The surface covered by this binder runs from the side of a helix across a neighbouring strand and onto nearby loops, mixing hydrophobic patches with charged side chains. It belongs to a thioredoxin-like [2Fe-2S] ferredoxin from Eubacteriales, and the binder is a nanobody of 125 residues.

Target sequence: MIVTICIGSSCHLKGSREIVHTLESLIKEYKVEEQVQLTGSFCMGECVKGVCVKVDDKSYSLNPSNTKEFFMQEVLGGLEDECH

Starting nanobody: QVQLQESGGGLVQAGGSLRLSCAASGHGFTLLSMGWFRQAPGKEREFVGAINFVNGKTSYADSVKDRFTISRDNAKNTVYLEMNNLKPEDTAVYYCAAPYSYRDDYGRLEMDEYWGQGTQVTVSS

Modelled complex:
């Protein structure tokens, strides 16, 4: 699973660094480092409501307050659907 | 270390076309994306467009969306910005950039950018 975080000057100001740190901490806590890869990409043009984050072809708007819920539902939930 | 070098800037009349190139060089790196930014005198640097190397998708700022096209050379670490129907408002220094990640002194994942030196584009009326 590849989680792409939009980076750039506008997304940086909206807290993308804090979101990256939170996601990495959760990945380590739930021991999914081998299943989940965080990567950066330039803004896909949609930084109006928060930091744009993609999982496969699905886009999400994140901020520090909703990042853990996103991880539990879309990252861990997504991996559960991929189990053996 | 990655070095980015823009080329292809110059003077062009309004309505004209110009193609910029950005070549990435260095060793021990893999780029997953590259983008174009521009900065006009007295203004903040603004996003122009980007290409994702994994899926080939491009994105553009609304101000350039139907006039600019980003492409890449499949065999090289080079991207292009094709600028058509140029306007005086497009006059700026154009920079290419590439995202990368590293770990800081505390082992935390950080994301940052490589930047080129910039190339001047001047559109005369």
């Amino acid at each position: 699973m590849i989680v792409t975080i939009c980076i750039g000057s506008s997304c940086h100001l909206k807290g993308s660094r804090e979101i990256v740190h939170t996601l990495e901490s959760l990945i380590k806590e739930y021991k999914v480092e081998e299943q989940v890869q965080l990567t950066g990409s330039f803004c896909m043009g949609e930084c109006v409501k928060g930091v744009c984050v993609k999982v496969d072809d699905k886009s999400y708007s994140l901020n520090p307050s909703n990042t853990k819920e996103f991880f539990m539902q879309e990252v861990l939930g997504g991996l559960e659907d991929e189990c053996h | 270390q990655v070095q980015l070098q823009e080329s292809g800037g110059g003077l062009v009349q309004a309505g004209g076309s110009l193609r910029l190139s950005c070549a990435a060089s260095g060793h021990g790196f893999t780029l997953l994306s590259m983008g174009w930014f521009r900065q006009a005198p007295g203004k903040e640097r603004e996003f122009v467009g980007a290409i994702n190397f994994v899926n080939g998708k491009t994105s553009y700022a609304d101000s350039v969306k139907d006039r600019f096209t980003i492409s890449r050379d499949n065999a090289k670490n080079t991207v292009y910005l094709e600028m058509n129907n140029l306007k005086p408002e497009d006059t700026a220094v154009y920079y290419c950039a590439a995202p990368y990640s590293y770990r800081d002194d505390y082992g935390r994942l950080e994301m940052d950018e490589y930047w080129g030196q910039g190339t001047q584009v001047t559109v005369s009326s």

All the structures and binding effects described here are computed, and none has been measured. Residues are numbered sequentially along each chain, with no antibody numbering scheme. Every replacement is made in the binder, and each trial is compared with the reference, the best design up to that point.

The first trial pairs G35K in CDR1 with R108T in CDR3. G35 only grazes the target's F42, and R108 brushes its H21 and E24. Is the pair predicted to hurt binding? Yes, severely, and no reliable pose emerges. A long, charged lysine may not fit where glycine lies beside an aromatic ring, though the loss of the arginine could also matter.

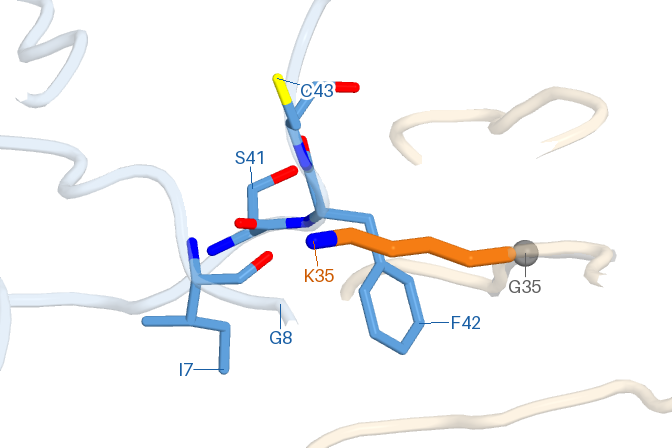
G35K, with the variant laid onto the earlier design's pose near the target's I7, S41 and F42, in the colours of all the close-ups: old side chain gray, new one orange, target residues blue. These views use one predicted model apiece and draw its polar contacts as dashes; the text goes by what most predictions agree on, which may be fewer bonds.

E110 in CDR3 forms a salt bridge with the target's R17 and a hydrogen bond with its H21. Does E110W make the binder less effective in the model? No, it is about equally effective. Tryptophan packs against H21 while the binder's D112 takes up a salt bridge with R17, which may compensate. The starting design remains the reference.

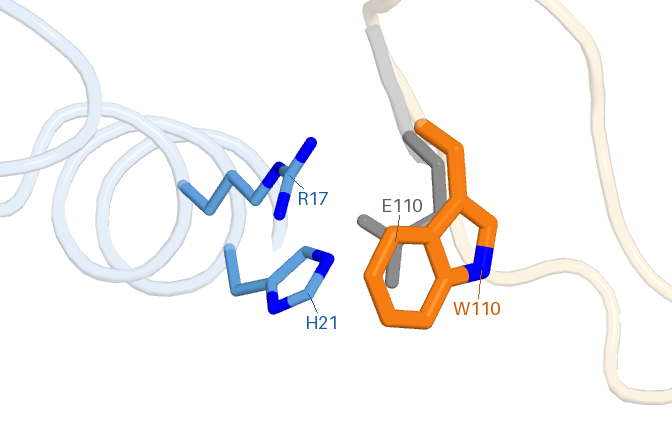
E110W beside the target's R17 and H21.

K57 in CDR2 makes only glancing contact with the target's D57. Is the K57R variant expected to bind more tightly than the reference? No, predicted binding is essentially unchanged. Arginine keeps the positive charge but finds no lasting partner, suggesting that this position contributes little.

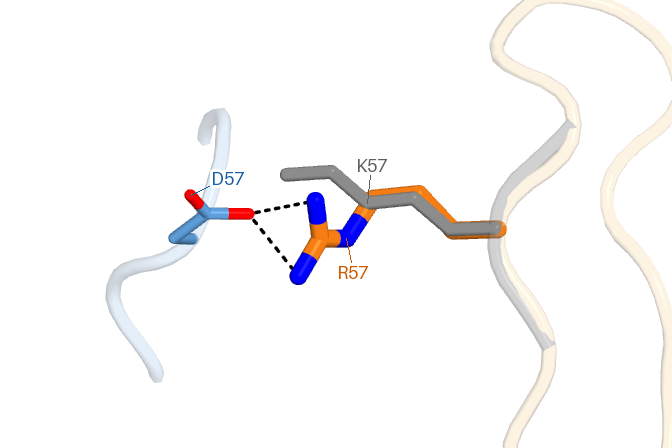
K57R near the target's D57, with the old binder laid onto the new pose.

S33 in CDR1 rests against the target's S41, and A98 in CDR3 just reaches its F42. Is a version with S33W and A98V predicted to be a better binder? No, it is a poorer one, and its placement on the target is uncertain. Both replacements add bulk close to the target strand, so crowding is plausible, but their effects cannot be separated.

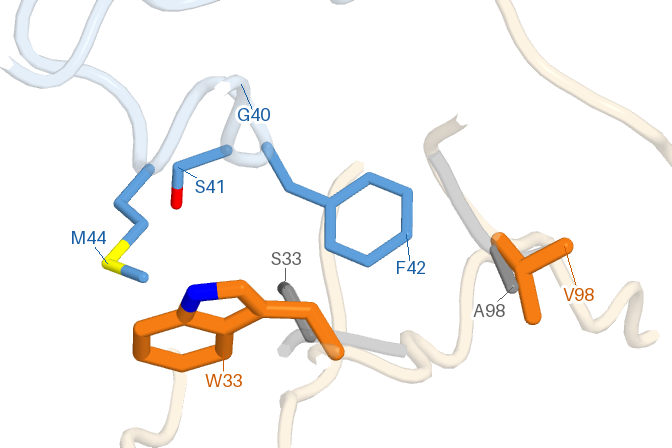
S33W and A98V near the target's G40, S41, F42 and M44.

A50 in CDR2 also lies at the edge of the target's F42. Does A50Y hurt modelled binding? Yes, it does, and the model settles on no dependable pose. An aromatic ring might in principle stack with phenylalanine, but the space here probably suits something much smaller.

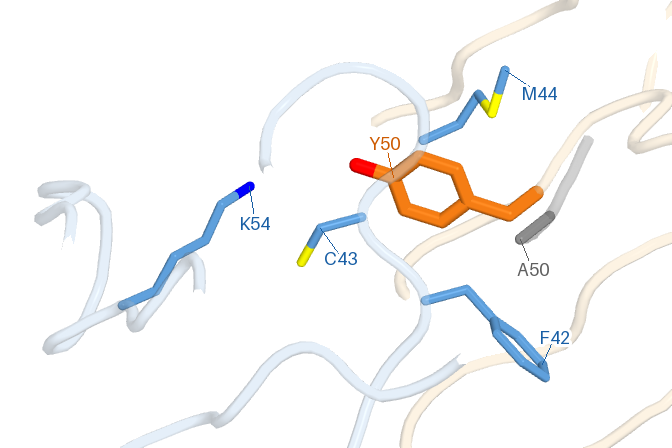
A50Y near the target's F42, C43, M44 and K54.

L109 in CDR3 packs against the target's V20, E24 and L38, while its backbone hydrogen-bonds to H21 and E24. Is L109Y predicted to leave the binder less effective? Yes, less effective, with no convincing pose. Leucine seems well matched to this spot between helix and strand, where a longer, rigid ring with a polar tip could displace the backbone.

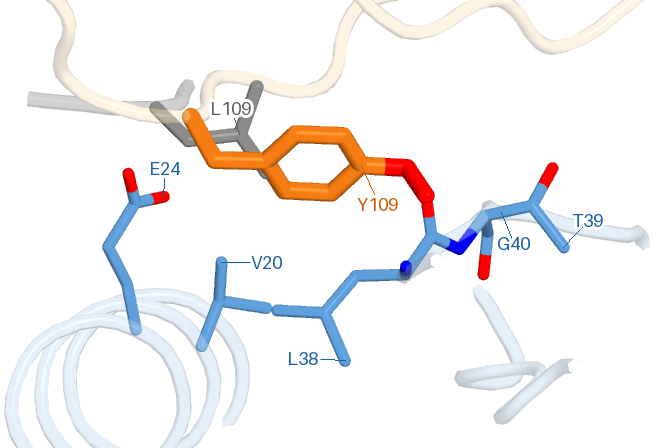
L109Y among the target's V20, E24, L38, T39 and G40.

P99 in CDR3 sits on the target's I7, G40, S41 and F42. Does the P99Y variant bind more tightly in the prediction? Yes, far more tightly, and it becomes the reference. Tyrosine touches the same four residues, but the interface shifts around it. The binder's L32, F47 and A50 gain packing against the target's G40, C43 and F42, respectively, while S59 leaves M44, L109 leaves L38 and M111 leaves G40. A larger side chain probably fills this hydrophobic patch better, and removing proline may also let the loop relax.

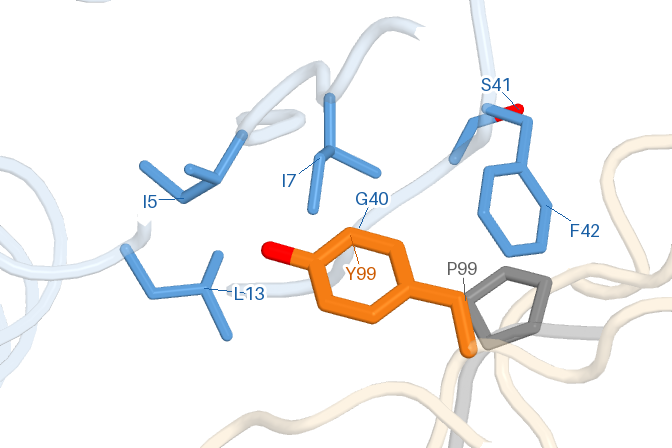
P99Y with the target's I7, G40, S41 and F42.

L109 now packs on the target's V20 and E24 and retains its backbone hydrogen bonds, whereas D112, also in CDR3, has no consistent contact. Do L109D and D112F together give a better binder in the model? No, a much poorer one that cannot be placed with confidence. Aspartate would put a negative charge beside the target's E24 and remove hydrophobic cover from V20. That is a likely cost, although D112F may share the responsibility.

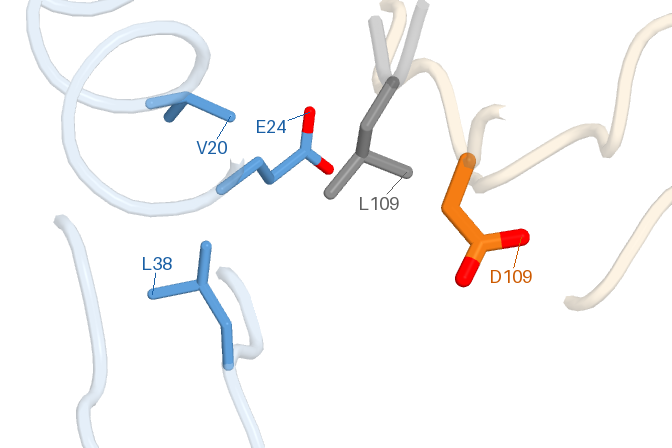
L109D near the target's V20, E24 and L38.

N52 in CDR2 leans on the target's S41, and M111 in CDR3 reaches its I5, V20, L38 and T39. Are N52L and M111V together expected to hurt binding? Yes, greatly. Leucine packs on T39 instead of S41, and valine keeps only V20. The binder's S33 also loses hydrogen bonds to S41 and the F42 backbone, and A50 comes away from F42. Valine seems too short to span the groove that methionine fills, but this trial does not isolate it.

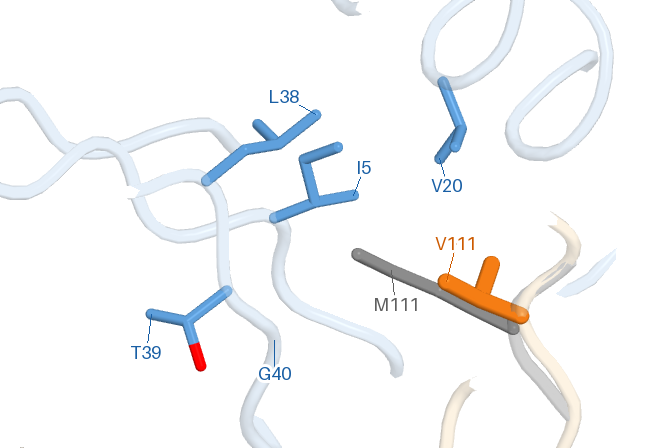
M111V with the target's I5, V20, L38, T39 and G40.

N52E changes the asparagine beside the target's S41 on its own. Does it render the binder less effective, as computed? No, the two designs are about equal. Glutamate stays against S41 and adds a salt bridge with the target's K54, but the binder's S33 loses both hydrogen bonds and its V54 loses contact with T39. These changes may cancel, and the reference keeps N52.

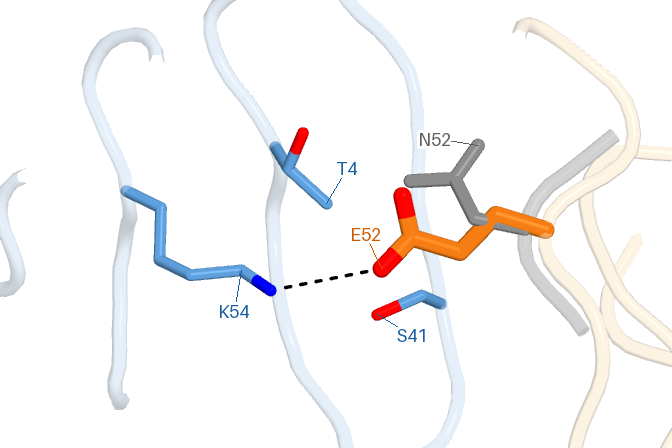
N52E near the target's T4, S41 and K54.

The binder's V54, in CDR2, packs against the target's I2, Q37 and T39. Is the V54I variant predicted to bind more tightly? No, there is essentially no difference. Isoleucine retains only the T39 contact, so the other two appear dispensable, and either branched hydrophobic residue can serve.

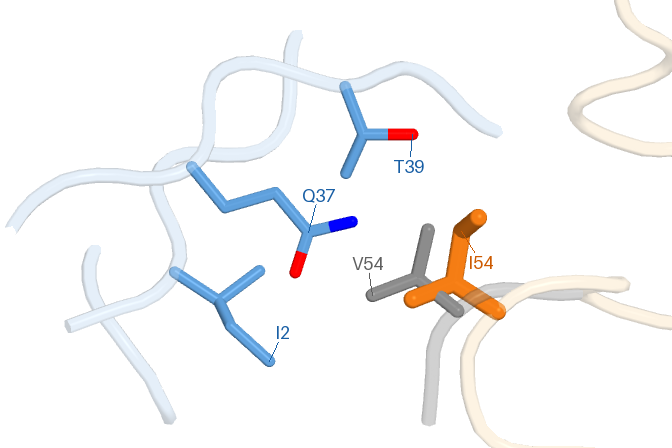
V54I beside the target's I2, Q37 and T39.

In the reference, S33 packs on the target's S41 and hydrogen-bonds both to it and to the backbone of F42. Is the S33I version expected to be the better binder? No, it is far poorer and lacks a trustworthy pose. Isoleucine removes the hydroxyl and adds branched bulk. Since N52E loses the same hydrogen bonds at no evident net cost, bulk is the likelier problem, which also fits the variant carrying S33W.

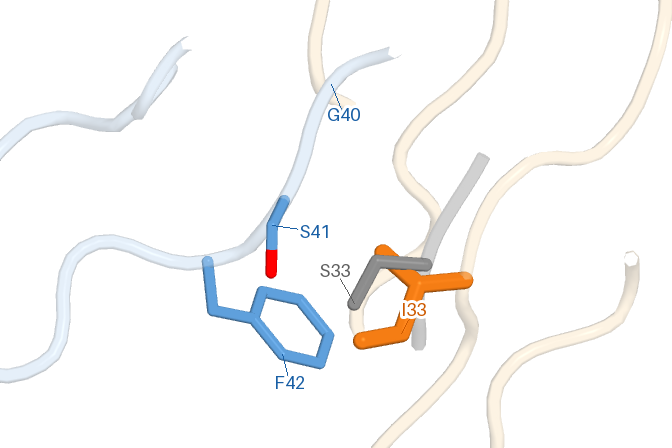
S33I against the target's G40, S41 and F42.

L32 in CDR1 covers the target's T39 and G40, and M111 lies across its I5, V20, L38 and T39. Does combining L32H with M111G hurt predicted binding? Yes, by a wide margin, leaving the pose unresolved. Glycine has no side chain to fill the groove and makes the loop more flexible, while histidine brings polarity to a packing site. Either or both could account for the loss.

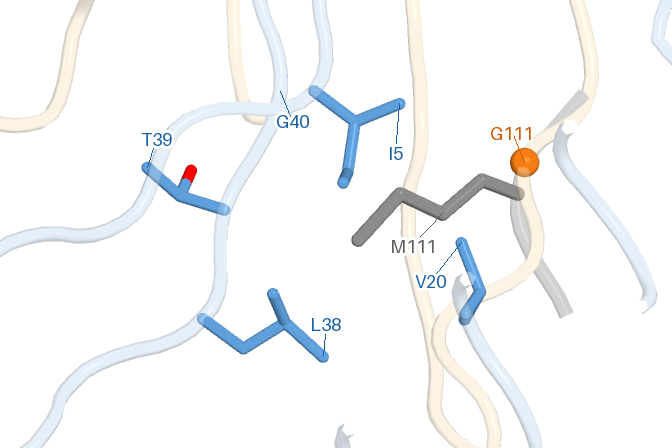
M111G, with the variant laid onto the earlier design's pose near the target's I5, V20, L38, T39 and G40.

The binder's K57 forms a salt bridge with the target's D57 in the present reference. Is K57Y modelled as less effective? No, it is about as effective. Tyrosine makes no persistent contact, so the salt bridge seems to be worth little, as is common for ion pairs exposed to water.

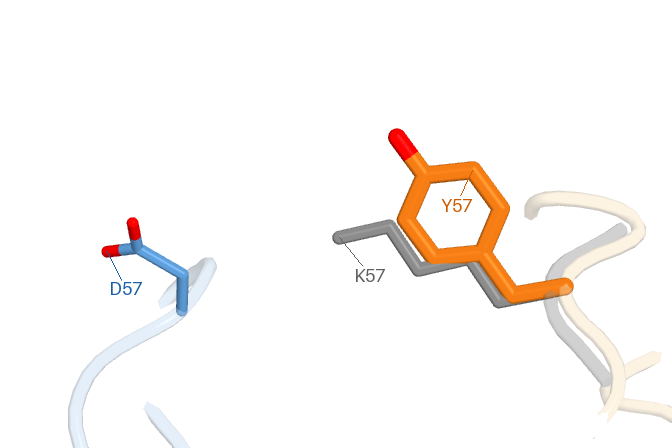
K57Y near the target's D57.

E113 in CDR3 packs against the target's I7 and F42. Does the E113D variant bind more tightly than the reference in the model? No, it binds about as well. Aspartate preserves the charge and both contacts, so the extra length of glutamate appears unnecessary.

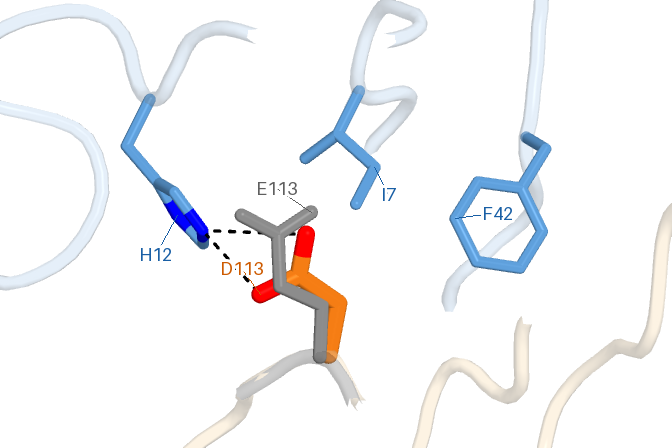
E113D with the target's I7, H12 and F42.

Y99 covers the target's I7, G40, S41 and F42, while D105, also in CDR3, has no regular partner on the target. Is a version with Y99I and D105Y predicted to be the better binder? Yes, it is, and both replacements enter the reference. Isoleucine keeps all four contacts, and Y105 still makes none that lasts. The binder's M111 gains the target's I7, while L32 loses G40 and S33 loses its packing and hydrogen bond with S41. Position 99 evidently needs no aromatic ring, but the gain cannot be assigned to either replacement alone.

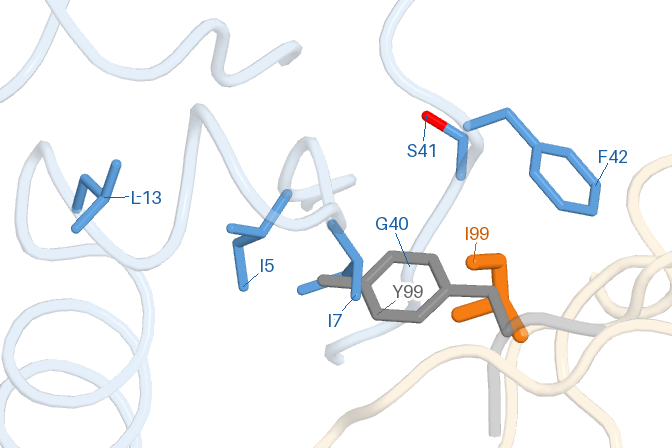
Y99I with the target's I7, G40, S41 and F42.

In this new reference, N52 only skims the target's T4 and T39. Is N52E expected to hurt binding here? No, it helps, and the variant becomes the reference. Glutamate merely brushes the target's S41, and the binder's V54 loses T39, so the contacts do not explain the gain. The same replacement is neutral in the earlier design, a reminder that an effect can depend on the rest of the binder.

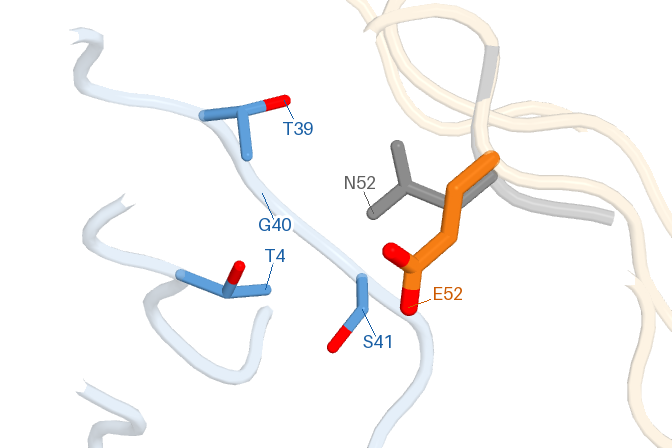
N52E near the target's T4, T39, G40 and S41.

L32 now packs only on the target's T39. Does L32W make the binder less effective in the prediction? Yes, far less effective. Tryptophan reaches the target's I7, L38, T39 and G40, and the binder gains contacts from S33 to the G40 backbone, V54 to T39 and M111 to S16. However, M111 loses L38 and T39, and E113 loses a hydrogen bond to the backbone of the target's S9. The large ring probably competes with methionine for the same stretch of strand, so its added contacts come at a neighbour's expense.

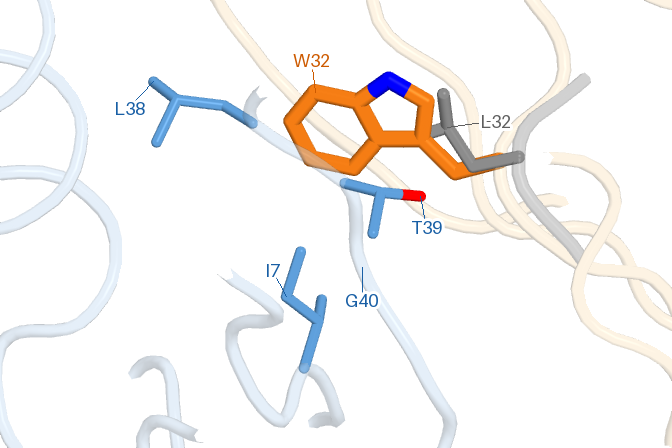
L32W against the target's I7, L38, T39 and G40.

The best design overall carries N52E, P99I and D105Y. It has a confidently modelled interface and is predicted to bind far better than the starting nanobody.

Final nanobody: QVQLQESGGGLVQAGGSLRLSCAASGHGFTLLSMGWFRQAPGKEREFVGAIEFVNGKTSYADSVKDRFTISRDNAKNTVYLEMNNLKPEDTAVYYCAAIYSYRDYYGRLEMDEYWGQGTQVTVSS

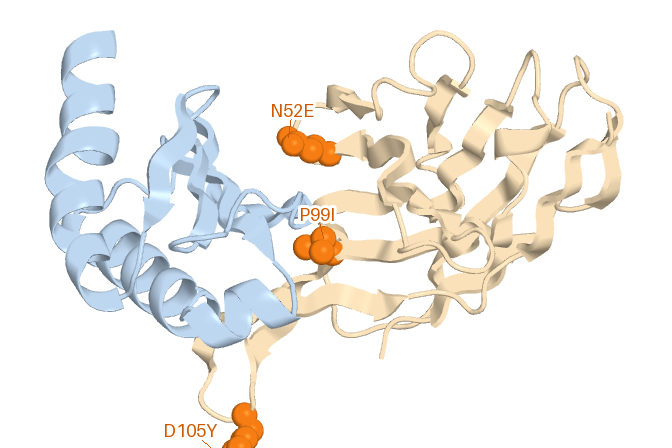
The final complex, with the target pale blue, the binder pale orange and the side chains that differ from the start shown as orange spheres.

For this target, the predictions favor a hydrophobic core supplied mainly by CDR3. Binder position 99 does best with a substantial side chain, such as isoleucine or tyrosine, over the target's I7, G40, S41 and F42. Leucine suits position 109, against the target's V20 and E24. A long, flexible methionine appears to suit position 111, across I7, V20, L38 and T39, although its shorter substitutes are tried only in pairs. The binder's F37, A50 and A97 surround the target's F42.

Around that core, the predictions favor small residues at binder positions 33 and 50, probably glycine at 35, and leucine at 32. Glutamate at 52 helps in the design carrying I99 and Y105, while positions 54, 57, 110 and 113 tolerate the replacements tried. What the predictions advise against is added bulk at 32, 33 or 50, tyrosine at 109 and, less certainly, a negative charge at 109 or a shorter side chain at 111.